Client: The target is a PBP domain-containing protein from Cytophagales: MTWVYRLLFNALLLGLWCHSPARAQETSLVVIGNGKGVPTEMNMAQLKATLRGEKLRWPDGSKVTIALLKSNTPIGTTTSRKIYNMSANELNKYWLALVFQGKADAPNFFTSEAELEEFVAQTNGAIGVVSRPPTSGRTILIDGKKTL

The starting minibinder is: QSLEEKAEHVINRFEARLKAIGADEKELNEAFEEMLKLAKVLAKLRAKLKKHHHHDDDDDDDDDVELNAQMMQIMYKMFQQIIEEVKEEMKQQQ

Co-folded model of the target and the binder:
Amino acid sequence: MTWVYRLLFNALLLGLWCHSPARAQETSLVVIGNGKGVPTEMNMAQLKATLRGEKLRWPDGSKVTIALLKSNTPIGTTTSRKIYNMSANELNKYWLALVFQGKADAPNFFTSEAELEEFVAQTNGAIGVVSRPPTSGRTILIDGKKTL
Amino acid sequence: QSLEEKAEHVINRFEARLKAIGADEKELNEAFEEMLKLAKVLAKLRAKLKKHHHHDDDDDDDDDVELNAQMMQIMYKMFQQIIEEVKEEMKQQQ
């Protein structure tokens, strides 16, 4: 009698464990910028134009320099989808086409957020996309919000 | 045909050739990232060469067109080389 209840109880517990939510999620995005050249805020349309290489200079004349995580990382993939409305491969082709034409410099691509943050903090006019508030440099408000 | 149309055409042919040899999404991404790194180096070289020409020749259209064509030709050759490297890597993994 008691063995049957023990088996049923263990099977019930195993069933609950097998119902784990998989991975998947939208990574929150934070736009960061150097204190020199980069505005403290902009709207989403201005962000998209800037990050597409359509804006080459900030109002103070400093060069727009784009810093992104590699497109095959979770942050890079989310950036491609949310900001560019492109897949990772479409984004690479987009930049390659612009560079071939001499119309823009390609972004600097990084494998870690820490390296990206350091680059932005050290580079006048640098703007980047990460998943967390920066320890150096500053968060840029997009439509008045700190995250996308 | 505009320079934009030529660039898109060459890039699309490169992608089609990678797919034809069996490259998956990850291998396509890696191949385009590698080519983009090379393109950044060549763009810096182009900028250096333009600075050398700007003061003697105020007509920059003909020089820019020729320089862009040379850069496109170099990029095309590098695409061919990357395709062969991907083929070789795929053989070694079998």

Consultant: All structures and changes in binding here are predictions, not measurements.

Client: What do the binder mutations A7S, L28K and M35A do?

Consultant: They give a predicted gain and become the current lead. In helix 1, S7 still rests against target F100, and its hydroxyl adds a hydrogen bond to target Q101, which may help. In helix 2, K28 only grazes target N89, as leucine does, and the smaller A35 still reaches target L96.

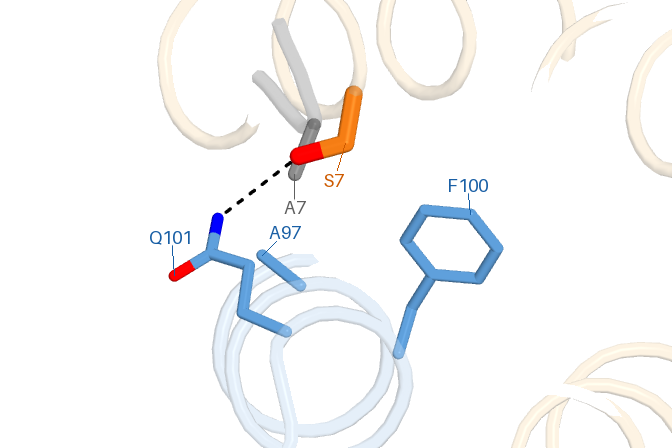
A7S near target A97, F100 and Q101, with the old side chain gray, the new one orange and target residues blue. Throughout, dashed lines are the polar contacts of just the one model drawn; the discussion ignores those that don't recur across predictions.

Client: And E25A with A39R, both in helix 2?

Consultant: A large predicted loss. A25 gives up a faint contact with target N89, while R39 trades target F100 for V99 and A106. A long, charged arginine may fit poorly on that nonpolar patch.

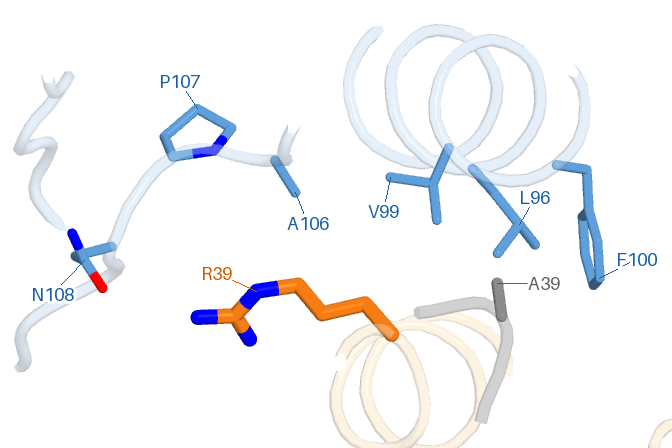
A39R with target L96, V99, F100 and A106.

Client: What about I11A, E15W, E25A and L42S?

Consultant: The predicted loss is large. In helix 1, A11 keeps target L96 but no longer reaches K93 or A97, and W15 lies against K93 without glutamate's salt bridge. A25 stays marginal, and S42 still meets target F100. Lost packing and charge pairing are plausible causes.

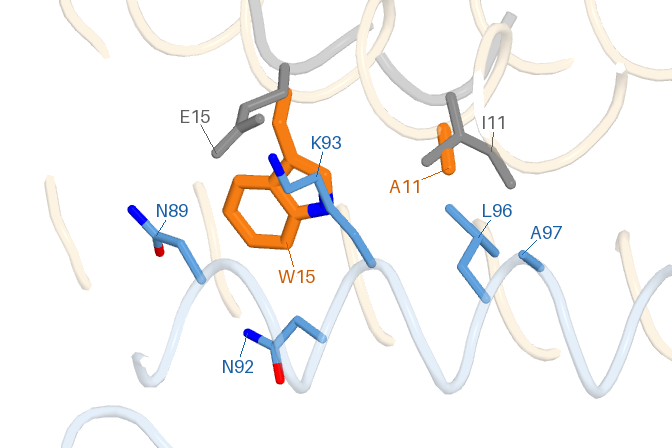
E15W and I11A beside target N92, K93, L96 and A97.

Client: How do K28F, N29Y and F32M fare in helix 2?

Consultant: Predicted binding is about the same, so the current lead stays. F28 settles against target N89, and Y29 hydrogen-bonds to the backbone of target S71 but loses asparagine's bond to N92. M32 holds target N92 and K93 but not L96. These changes may offset one another.

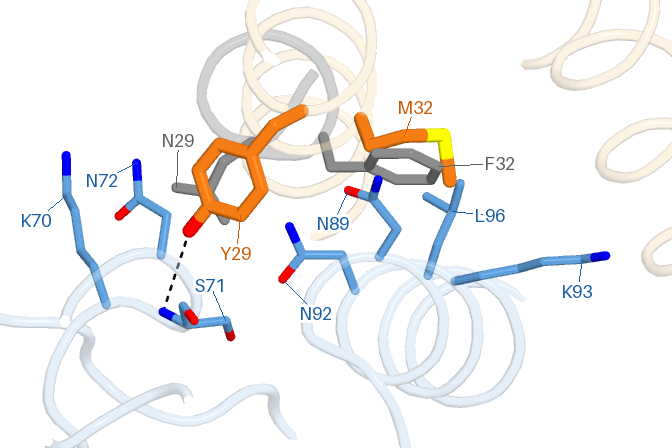
N29Y and F32M with target S71, N72, N92, K93 and L96.

Client: Suppose we take E4L and F32H?

Consultant: That brings a large predicted loss. L4, in helix 1, cannot form glutamate's salt bridge to target K103. The more polar H32 keeps only target N92, and binder E15 loses its salt bridge to target K93. Either mutation could be responsible.

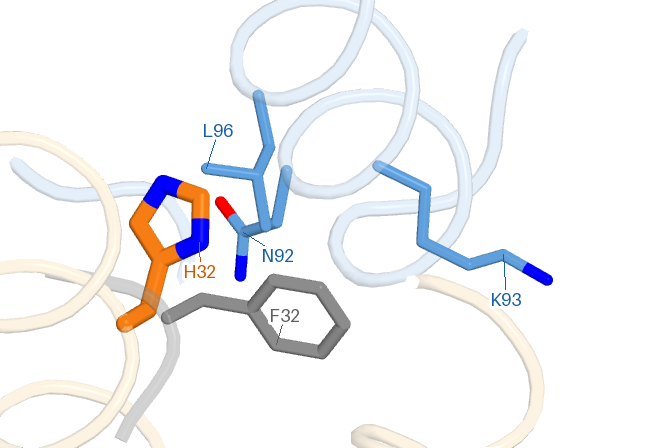
F32H near target N92, K93 and L96.

Client: What happens with S7Y and F32Q?

Consultant: Another large predicted loss, with no reliable binding arrangement to inspect. Tyrosine may crowd serine's spot by target F100 and Q101, while glutamine replaces a nonpolar ring near target L96.

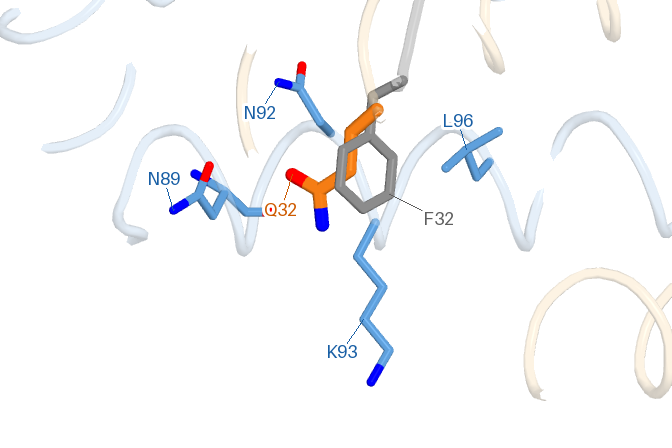
F32Q with target N89, N92, K93 and L96.

Client: And E4W with R46Y?

Consultant: This mutant shows a large predicted loss. W4 lies on target A97 and Q101 but forfeits the K103 salt bridge. In helix 2, Y46 loses arginine's hydrogen bond to the target Q101 backbone and finds no lasting partner. Added bulk apparently fails to replace those polar links.

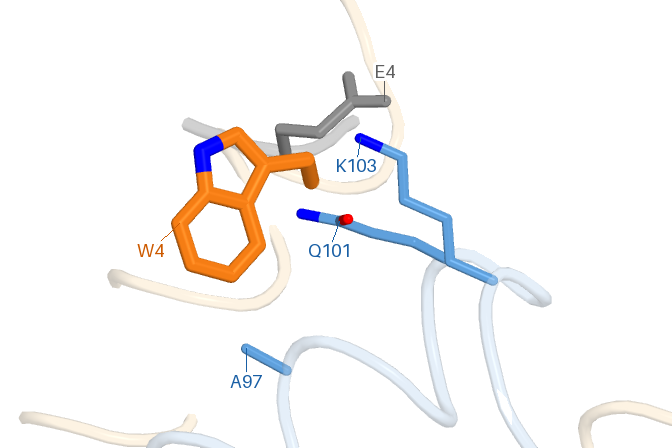
E4W beside target A97, Q101 and K103.

Client: How about S7D, I11L, E15Y and F32I?

Consultant: The result is a large predicted loss. D7 drops the hydrogen bond to target Q101, and Y15 the salt bridge to target K93. L11 shifts from K93 toward target F100, and I32 leaves target L96. The missing polar bonds may matter, though none is tested alone.

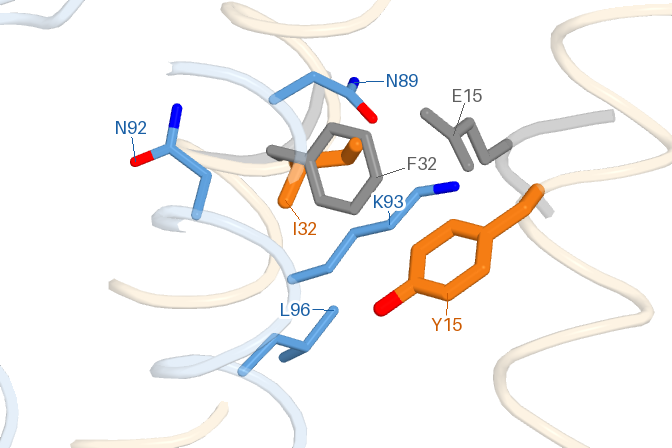
F32I and E15Y with target N89, N92, K93 and L96.

Client: What do I11E and F32Q give?

Consultant: A large predicted loss, and the complex is too uncertain to read contacts from. Both replace nonpolar side chains covering target L96, where burying a charge or an amide is probably costly.

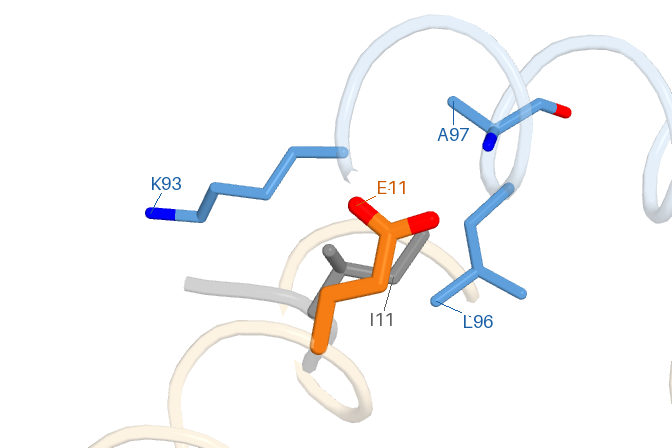
I11E near target K93, L96 and A97.

Client: What about L3F and E8D in helix 1?

Consultant: They yield a predicted gain and join the current lead. F3 spans target F100 and Q101, where leucine meets only F100. The shorter D8 turns a glancing contact into a hydrogen bond with Q101. A closer fit here may outweigh the loss of binder E4's salt bridge to target K103.

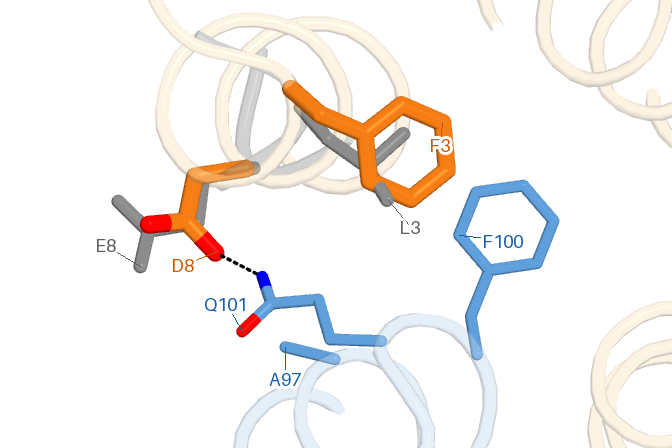
L3F and E8D with target A97, F100 and Q101.

Client: And K28H, M71W and M72W?

Consultant: Together they produce a predicted loss. H28 leans on target N89, and both tryptophans, in helix 3, press against target F100. However, binder F3 leaves F100, and binder E4 and S7 lose hydrogen bonds to target Q101, suggesting that the big rings displace helix 1.

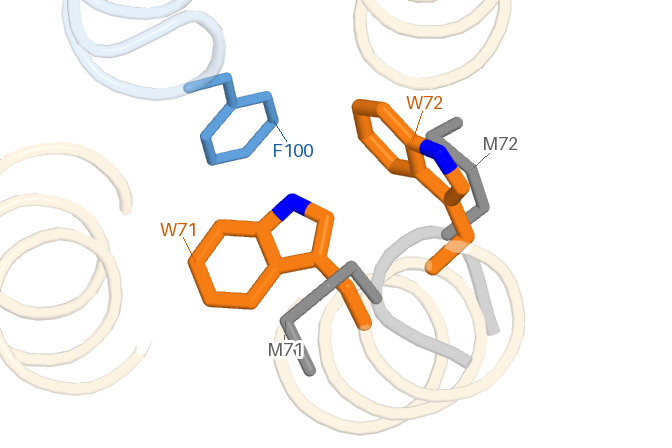
M72W and M71W beside target F100.

Client: How do E25D, F32L, E33A and A43S do in helix 2?

Consultant: A predicted gain makes this the current lead. D25 bonds to target N89 through a backbone hydrogen bond, and L32 moves from target K93 and L96 toward N89, keeping N92. A33 gives up a salt bridge to target K70, and S43 trades target F100 for a light touch on V99. Binder N29 gains hydrogen bonds with N89, so smaller side chains may let this helix seat better.

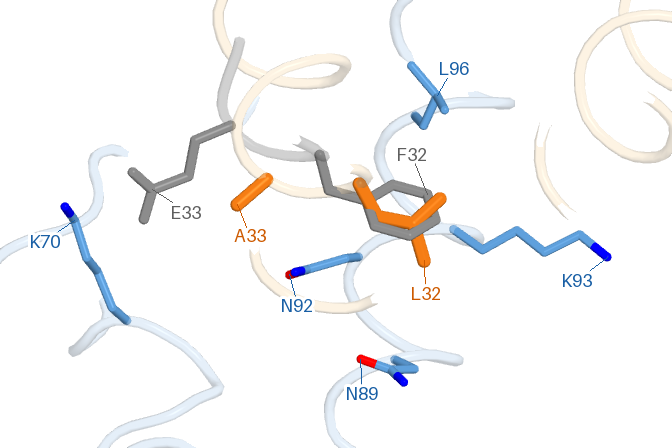
F32L and E33A with target K70, N89, N92, K93 and L96.

Client: What follows from E34K, M72L and Q81E?

Consultant: Essentially no predicted change, so they are not kept. Binder positions 34 and 81, in helices 2 and 3, have no stable target contact before or after. L72 only brushes target F100, so methionine's closer contact seems dispensable here.

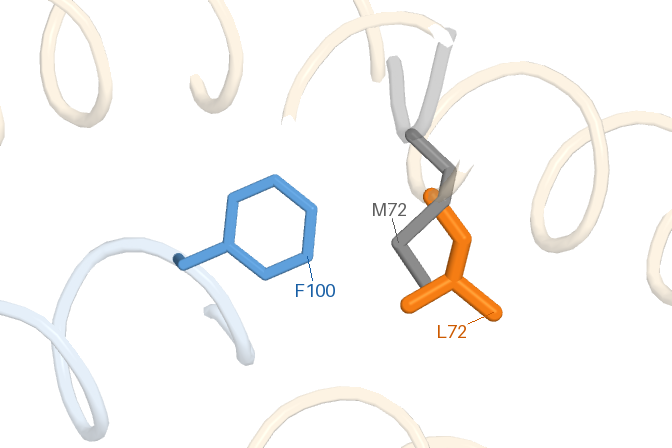
M72L near target F100.

Client: And R13E, A33S and R46I?

Consultant: Here there is a predicted loss. Position 13, in helix 1, stays clear of the target. S33 adds a hydrogen bond to target N92, but I46 loses arginine's light contacts around target Q101. Binder S7 and M72 also slip off target F100, which may outweigh the new bond.

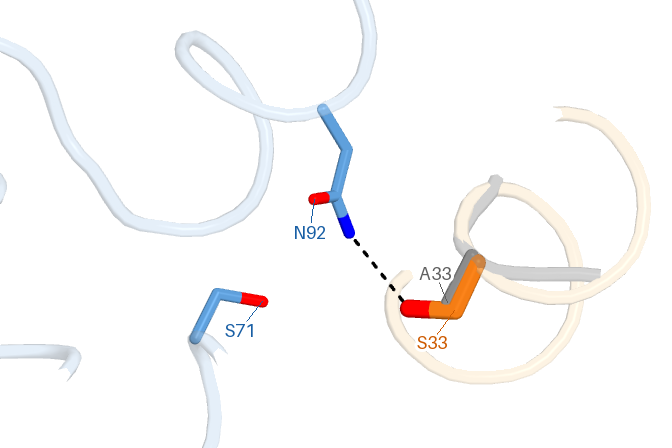
A33S with target S71 and N92.

Client: What about E15D, E30A, A33Y and A35G?

Consultant: They lead to a large predicted loss. D15 preserves the salt bridge to target K93, position 30 remains out of contact, and Y33 reaches target K70 and F109. But G35 hardly meets target L96, and binder D25 and N29 lose hydrogen bonds to target N89. Glycine may also loosen helix 2.

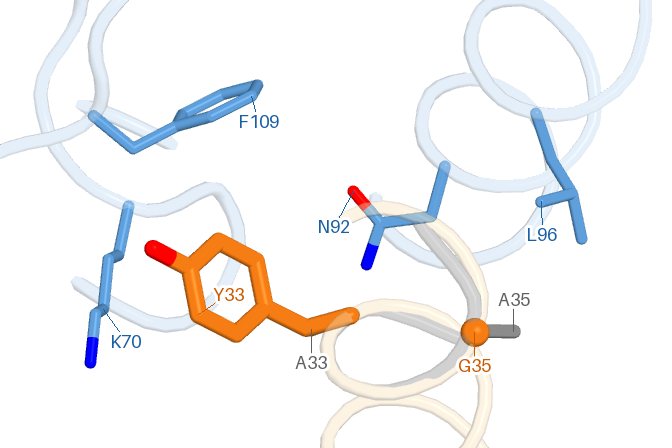
A33Y and A35G beside target K70, N92, L96 and F109.

Client: How does D25T with A35G compare?

Consultant: The predicted loss is again large. T25 retains the backbone hydrogen bond to target N89, while G35 largely lets go of target L96. That points toward glycine, although threonine also removes a charge and could contribute.

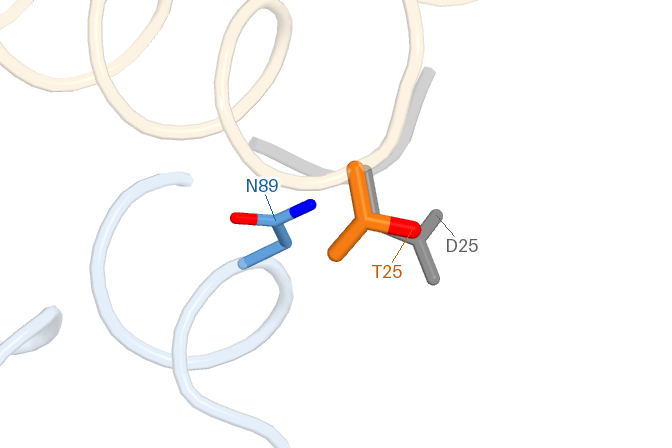
D25T near target N89.

Client: And S7L, A39P and F79N?

Consultant: A large predicted loss, with no trustworthy placement on the target. Leucine removes the hydroxyl that bonds to target Q101, proline may kink helix 2, and asparagine replaces a helix 3 ring lying on target L96. Their effects cannot be separated.

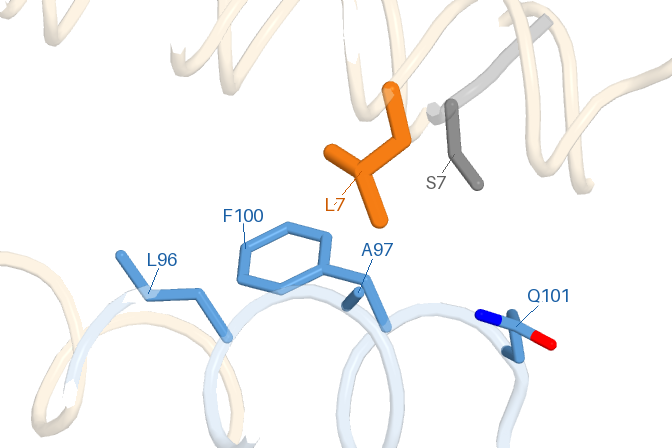
S7L with target L96, A97, F100 and Q101.

Client: Which design comes out best?

Consultant: The current lead, with a large predicted gain over the start and a confidently modelled interface. It carries L3F, A7S, E8D, E25D, L28K, F32L, E33A, M35A and A43S.

Its sequence is: QSFEEKSDHVINRFEARLKAIGADDKEKNEALAEALKLAKVLSKLRAKLKKHHHHDDDDDDDDDVELNAQMMQIMYKMFQQIIEEVKEEMKQQQ

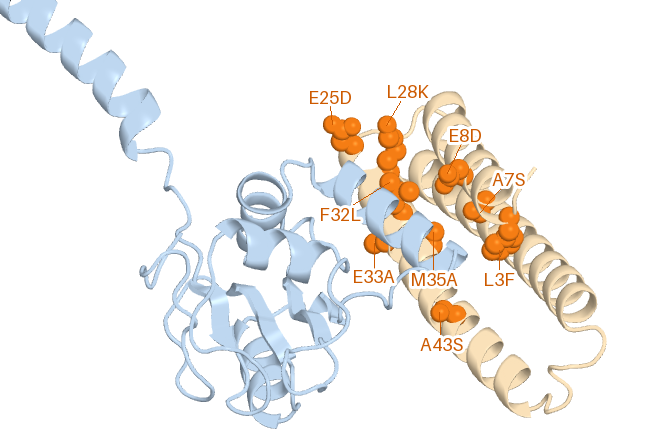
The final complex, with the target pale blue, the binder pale orange and side chains that differ from the start as orange spheres.

Client: What does this target want from a binder?

Consultant: The predictions favor nonpolar cover for target W95, L96, V99 and F100, supplied by binder F3, I11, A35, L36, M75 and F79. Around that patch they favor compact polar partners: binder S7 and D8 for target Q101, and D25 and N29 for target N89. An acidic residue at binder position 15 pairs with target K93, E4 lies by target Q101 and K103, and leucine suits position 32.

They disfavor mutants with bulk at binder positions 7, 71 and 72, polar residues at 11 or 32, glycine at 35, or arginine or proline at 39. Since every mutant combines mutations, these preferences are inferences.